# Shaping a minibinder for a WYL domain-containing protein

A phenylalanine on a β-strand, accompanied by leucines and tyrosines, gave this site its greasy character, with charged side chains around the edges. The target was a WYL domain-containing protein from Bacteroidota, and the binder was an 85-residue helical miniprotein. All structures and binding outcomes here came from computation, and none was measured.

Target sequence: MSTTYTPVDQDIMEYLEAEKNSLSTRVFYFGTGTELKEIKGKVTDLERKNSYEYYLKFDSGNEVRIDRIISYNLKPGPAYDEYDAYGLQCLTCQAGYDF

Starting binder: SLHMTDKEVKILMMPYRQDFLKLVNKEGLSPEEAKAVLKKEFFAQFGDIDDGIVDYFLDGVEDPNITREEEMEVVNVMKVAIANN

Predicted structure:
Amino acid sequence: MSTTYTPVDQDIMEYLEAEKNSLSTRVFYFGTGTELKEIKGKVTDLERKNSYEYYLKFDSGNEVRIDRIISYNLKPGPAYDEYDAYGLQCLTCQAGYDF
Amino acid sequence: SLHMTDKEVKILMMPYRQDFLKLVNKEGLSPEEAKAVLKKEFFAQFGDIDDGIVDYFLDGVEDPNITREEEMEVVNVMKVAIANN
Repeated sequence: MSTTYTPVDQDIMEYLEAEKNSLSTRVFYFGTGTELKEIKGKVTDLERKNSYEYYLKFDSGNEVRIDRIISYNLKPGPAYDEYDAYGLQCLTCQAGYDF
Repeated sequence: SLHMTDKEVKILMMPYRQDFLKLVNKEGLSPEEAKAVLKKEFFAQFGDIDDGIVDYFLDGVEDPNITREEEMEVVNVMKVAIANN
């Protein structure tokens, strides 16, 4: 399990910051390990914490570390390729739904 | 016309799967009722896509045992359908 922040390409950071112009943004991201997490709300800021870590901030006060974002409003995020390695079959293990 | 990459169409299955699970688990809909709701949302989002292709997509969204190959087949079929609409 990696706890180290992976730098995000500047173009992706610009796209994430532009979500401040959207009425609402639905973000899927990794929590612990491969746990799929979701937040939907109004993006208010792209905030740098510490020297190198960026977080996407929501009007709820919630925040998401951007290197763990799988997707945002149907656009691929920095962690999409990691998600792609697991595919849909792993997501049901983490959603709590018994198929 | 809307041109989506393989990656973008594959990403599309994720919110539909999560919405399917919420409809069934939180709202108590049957899988058939949940797919009917999502089908209407799909048409609202993407327009008049072939009905059977949307059914095929939602069957993939519902399938807890979908393989990587099956997932990519669903993705490829939908990608073509969206591009042709």

The binder's first helix lay across target Phe28, Leu36 and Leu74, while a loop and helix 4 met target Leu88. Every substitution below was in the binder. Each variant was built on and compared with the working design, meaning the best so far.

1. The variant p.Lys10Leu/p.Val24Leu/p.Gln45Leu was expected to be a much weaker binder. Binder Lys10 had formed a salt bridge with target Asp84, which leucine cannot do, while Val24 and Gln45 had only grazed target Tyr97 and Leu74, respectively. No reliable bound structure emerged, leaving the cause open.

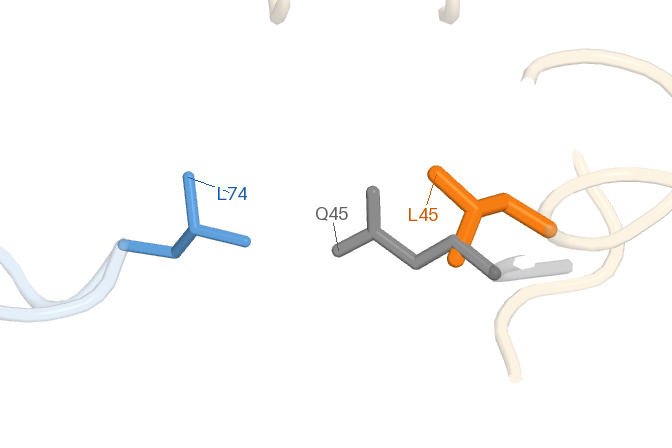
The p.Gln45Leu substitution near target Leu74, overlaid on the starting pose, with the old side chain gray, the new one orange and target residues blue. Here and below, any dashes link polar atoms that lie close in one sampled model; the discussion ignores those that don't recur across predictions.

2. With p.Leu12Ile/p.Gln18Glu/p.Asn25Gln, the design underperformed badly in silico and could not be placed with confidence. All three helix 1 residues had touched the target: Leu12 at Leu74, Gln18 at Phe28 and Leu36, and Asn25 at Tyr97. A negative charge on the greasy patch near target Glu38 may have been costly, but it was not tested alone.

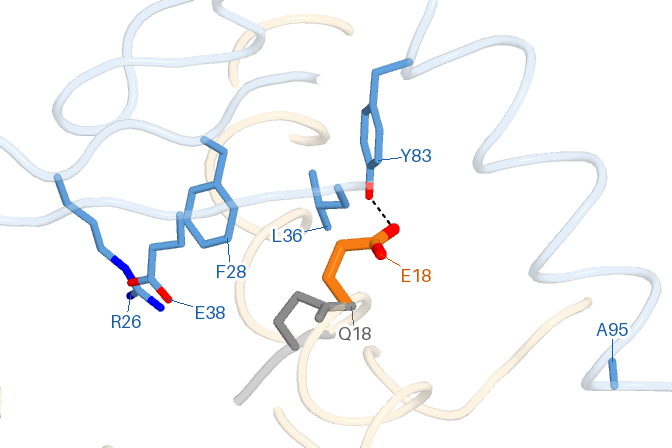
The p.Gln18Glu substitution with target Arg26, Phe28, Leu36 and Glu38.

3. The combination p.Glu8Gln/p.Lys22Glu/p.Glu71Asn was predicted to be deleterious. Binder Glu8 had brushed target Leu74, Glu71 had rested on Leu88, and Lys22 had paired with Glu38 despite lying near the positive Arg26. Reversing that lysine's charge might have traded one repulsion for another, though the pose was too uncertain to tell.

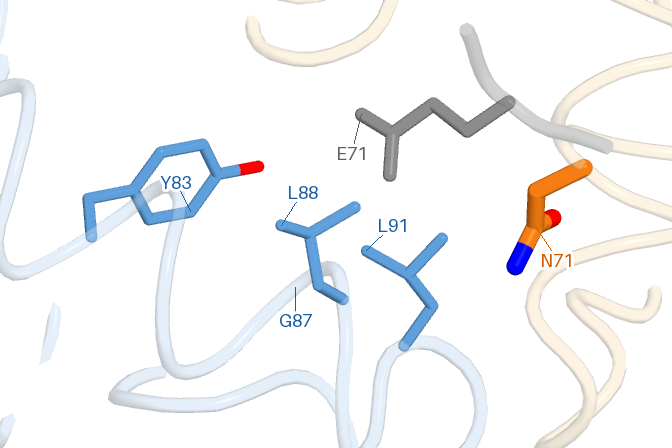
The p.Glu71Asn substitution with target Tyr83, Gly87, Leu88 and Leu91.

4. On its own, p.Lys7Glu underperformed in silico. In helix 1, Lys7 had lain against target Pro76 and Tyr80 and formed a salt bridge with Asp81. Glutamate kept only the Pro76 contact, and binder Pro15 and Leu21 each lost a contact too. An acid was probably a poor neighbor for target Asp81.

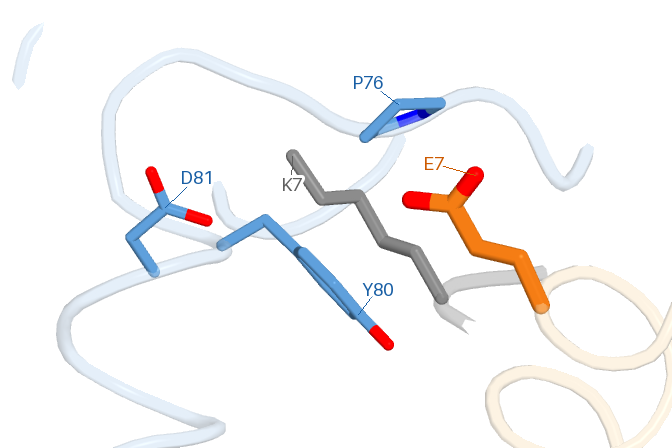
The p.Lys7Glu substitution with target Pro76, Tyr80 and Asp81.

5. The variant p.Lys10Pro/p.Ile11Tyr/p.Gln45Arg was predicted to be strongly deleterious, with no dependable pose. Proline could have disrupted helix 1, and tyrosine may have been too bulky where binder Ile11 had nestled among target Leu74, Pro76 and Tyr80. Arginine added a charge at the margin, near target Leu74.

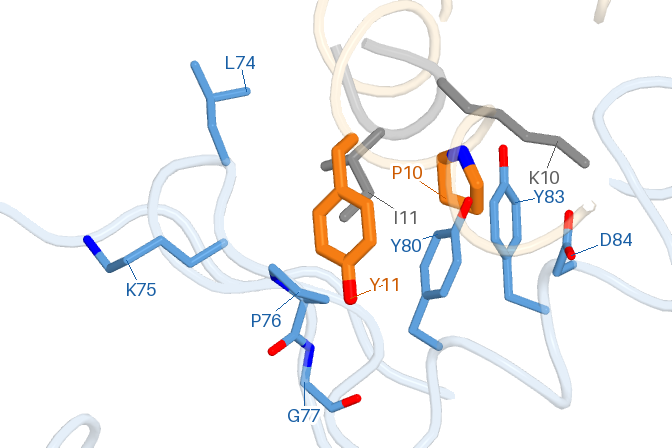
The p.Lys10Pro and p.Ile11Tyr substitutions overlaid on the starting pose, with target Leu74, Pro76, Tyr80 and Asp84.

6. The single substitution p.Gln18Tyr was expected to give a much stronger binder, and it entered the working design. Glutamine had touched target Phe28 and Leu36, whereas tyrosine spanned Phe28, Glu38 and the C-terminal Phe99. Binder Lys22 and Lys26 also settled against target Phe99, and Ile66 gained a backbone hydrogen bond to target Gln89. A large ring with a polar tip plausibly suited this meeting of aromatic and acidic surfaces.

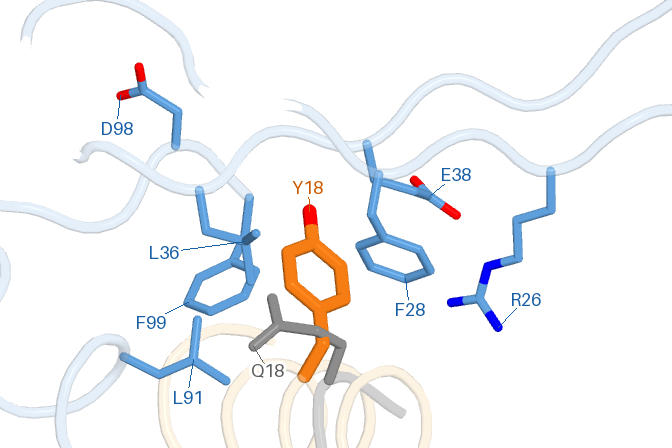
The p.Gln18Tyr substitution with target Phe28, Leu36, Glu38 and Phe99.

7. Next, p.Met14Phe/p.Tyr18Phe/p.Lys22Ile underperformed by a wide margin in silico. Binder Phe14 retained methionine's target partners, Phe28, Leu36, Ile70 and Tyr83, and Ile22 stayed on Phe99. Without the hydroxyl, binder Phe18 kept target Phe28 but exchanged Glu38 and Phe99 for Leu36 and Tyr97. Hydrogen bonds from binder Arg17 and Ile66 also vanished. No single substitution could be blamed.

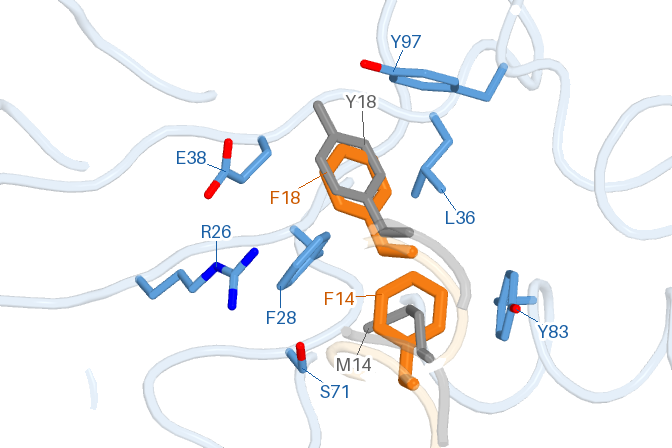
The p.Tyr18Phe and p.Met14Phe substitutions with target Phe28, Leu36, Glu38, Tyr83 and Tyr97.

8. A design carrying p.Leu12Met was expected to be a weaker binder. Leucine had sat firmly against target Leu74, but methionine only skimmed it, suggesting that the branched shape fitted better.

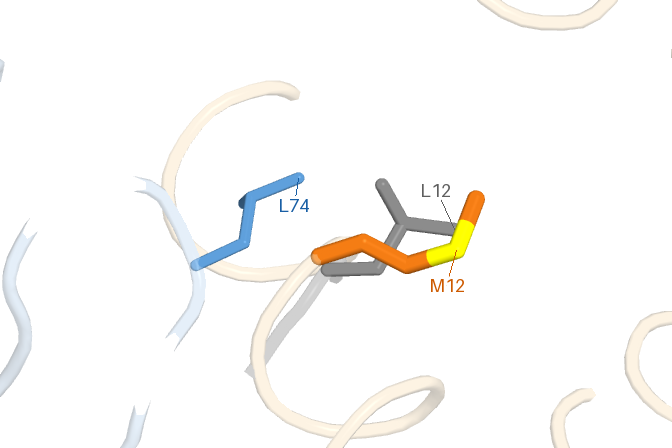
The p.Leu12Met substitution beside target Leu74.

9. At the same position, p.Leu12Phe was predicted to be deleterious. The ring scarcely reached target Leu74. Binder Met13, Arg17 and Ile66 lost contacts with target Leu88, although Asn25 gained one with Phe99. Being hydrophobic was apparently not enough here.

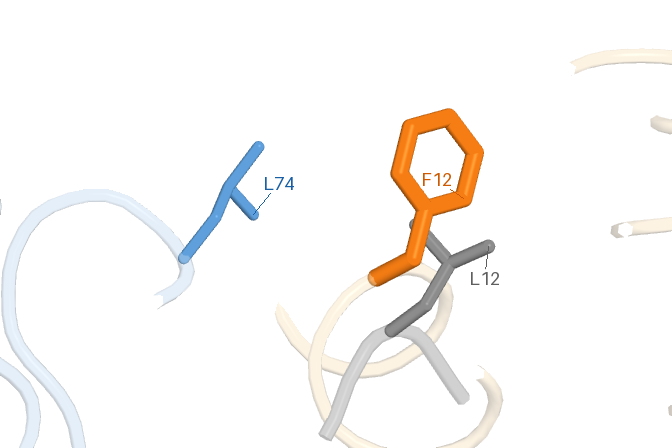
The p.Leu12Phe substitution beside target Leu74.

10. The variant p.Met14Phe/p.Pro64Ile/p.Glu71Asp underperformed heavily in silico. This time binder Phe14 missed target Ile70. Ile64 in the loop leaned on target Thr92, which proline had only brushed, but the shorter Asp71 lost Leu88, as did binder Met13 and Ile66. Either the changed fit at position 14 or the loosened hold on target Leu88 could have contributed.

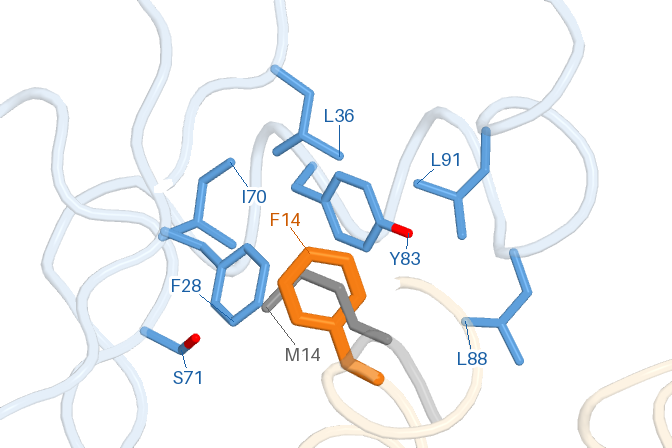
The p.Met14Phe substitution with target Phe28, Leu36, Ile70 and Tyr83.

11. With p.Met14Tyr/p.Lys26Ile/p.Pro64Gln, the design was expected to be a far weaker binder, and its placement was unresolved. Binder Lys26 had touched target Phe99, and Pro64 had been peripheral. Every aromatic at position 14 had accompanied a large predicted loss, hinting that the pocket preferred flexible methionine, though other substitutions were always present.

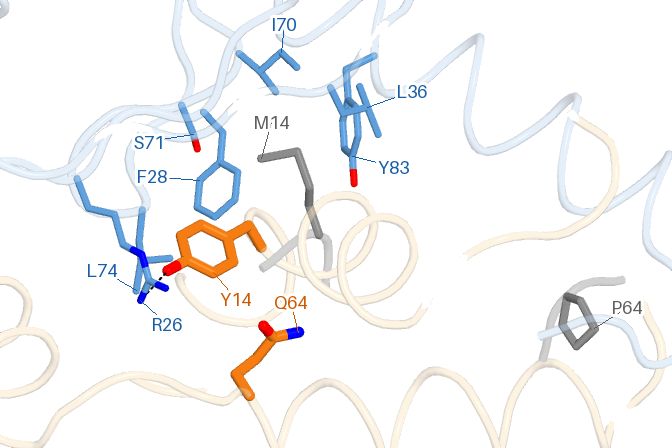
The p.Met14Tyr and p.Pro64Gln substitutions with target Phe28, Leu36, Ile70 and Tyr83.

12. The variant p.Pro15Glu/p.Leu21Met/p.Glu32Lys greatly outperformed the working design in silico and replaced it. Binder Glu15 kept proline's contact with target Phe28, added Leu74 and formed a salt bridge with Arg26. Met21 held target Phe99 but released Tyr97, and position 32 in helix 2 made no lasting contact before or after. Binder Ile11 gained target Ser71 and Lys75, while Met13 and Arg17 left Leu88. The new charge pair and the removal of a helix proline were plausible but unisolated causes.

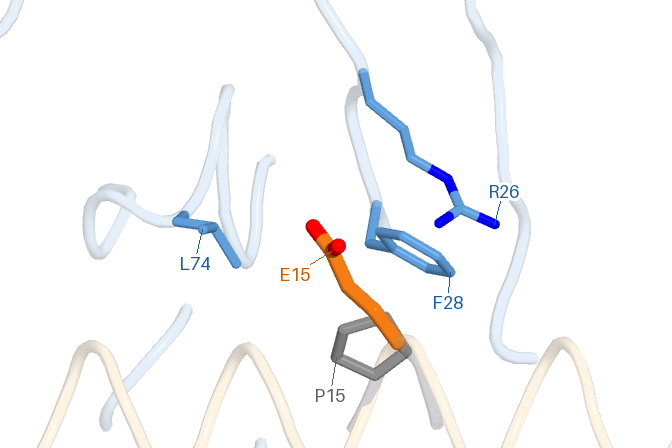
The p.Pro15Glu substitution with target Arg26, Phe28 and Leu74.

13. The combination p.Lys7Ile/p.Gln45Asp/p.Arg68Gln was predicted to be neutral and was not retained. Binder Ile7 kept target Pro76 and Tyr80 without the Asp81 salt bridge, and Asp45 lost a faint Leu74 contact. In helix 4, Gln68 gave up arginine's bonds to target Asp84 and Ala85. Those polar links seemed dispensable, unless new contacts from binder Arg17 and Asn25 compensated.

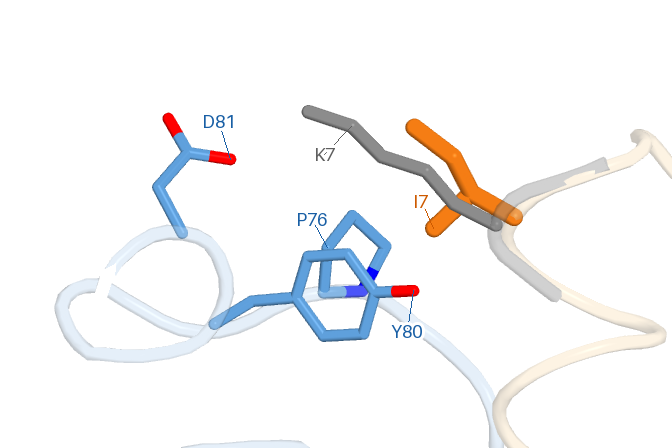
The p.Lys7Ile substitution with target Pro76, Tyr80 and Asp81.

14. The p.Lys10Ala variant performed about as well as the working design in silico and was set aside. Alanine lost the salt bridge to target Asp84 and merely grazed Tyr80, so that charge pair probably contributed little.

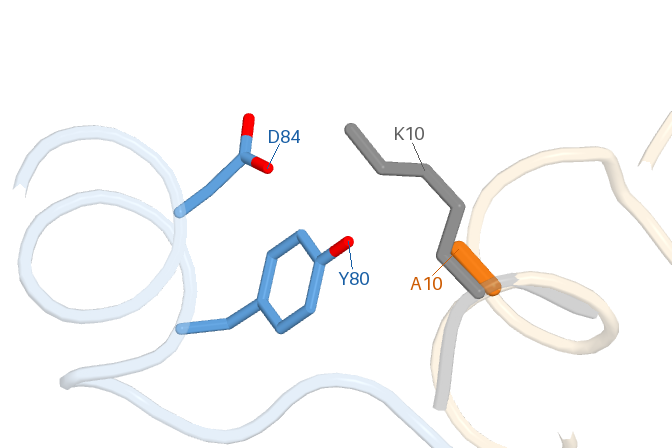
The p.Lys10Ala substitution with target Tyr80 and Asp84.

15. With p.Ile66Met, predicted binding was essentially unchanged, and isoleucine stayed. Both side chains reached from the loop to target Leu88, suggesting some tolerance of shape, although binder Glu71 now lay near the like-charged target Asp84.

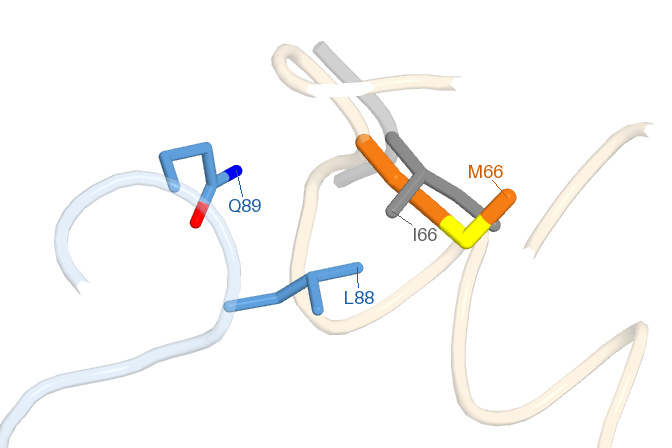
The p.Ile66Met substitution with target Leu88 and Gln89.

16. The substitution p.Glu8Ser was predicted to be neutral and was not adopted. Glutamate had skimmed target Leu74, Lys75 and Pro76, whereas serine hydrogen-bonded to the Leu74 backbone. Binder Met13 and Arg17 regained target Leu88, but Lys7 lost Asp81 and Lys26 lost Phe99, perhaps offsetting the gains.

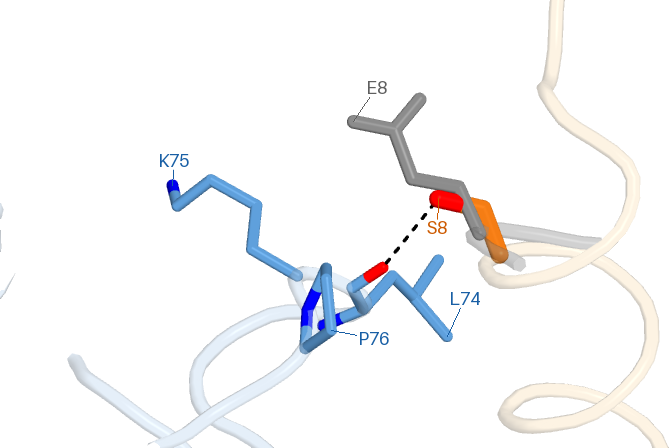
The p.Glu8Ser substitution with target Leu74, Lys75 and Pro76.

The best design was variant 12, carrying p.Pro15Glu/p.Gln18Tyr/p.Leu21Met/p.Glu32Lys. It was expected to be a much stronger binder than the starting design, and its interface was modelled with confidence.

Final binder: SLHMTDKEVKILMMEYRYDFMKLVNKEGLSPKEAKAVLKKEFFAQFGDIDDGIVDYFLDGVEDPNITREEEMEVVNVMKVAIANN

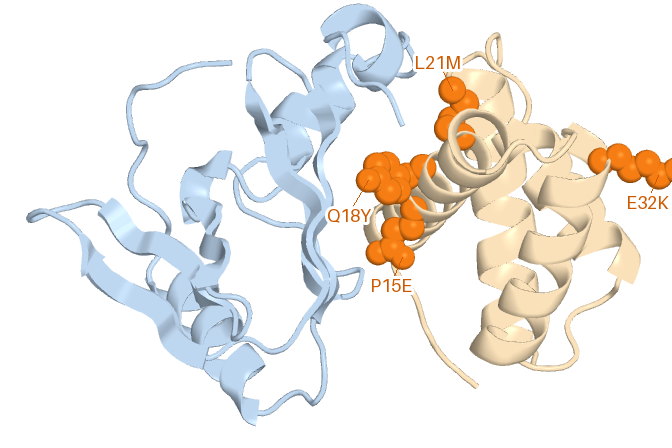
The final complex, with the target pale blue, the binder pale orange and side chains that differ from the start as orange spheres.

The predictions favored an interface carried by the binder's first helix. The clearest preferences were tyrosine at 18, spanning target Phe28, Glu38 and Phe99, and leucine at 12, against target Leu74. Less directly, they favored isoleucine at 11 by target Pro76 and Tyr80, methionine at 14 in the Phe28 pocket, and glutamate at 15 joining Asp19 opposite target Arg26. Binder Met21, Lys22 and Lys26 covered target Phe99, and either isoleucine or methionine at 66 served for target Leu88. Salt bridges to target Asp81 and Asp84 looked optional.

The predictions argued against glutamate at binder position 7 and methionine or phenylalanine at 12. On the weaker evidence of combined substitutions, they also discouraged aromatics at 11 and 14, glutamate at 18 and proline within helix 1.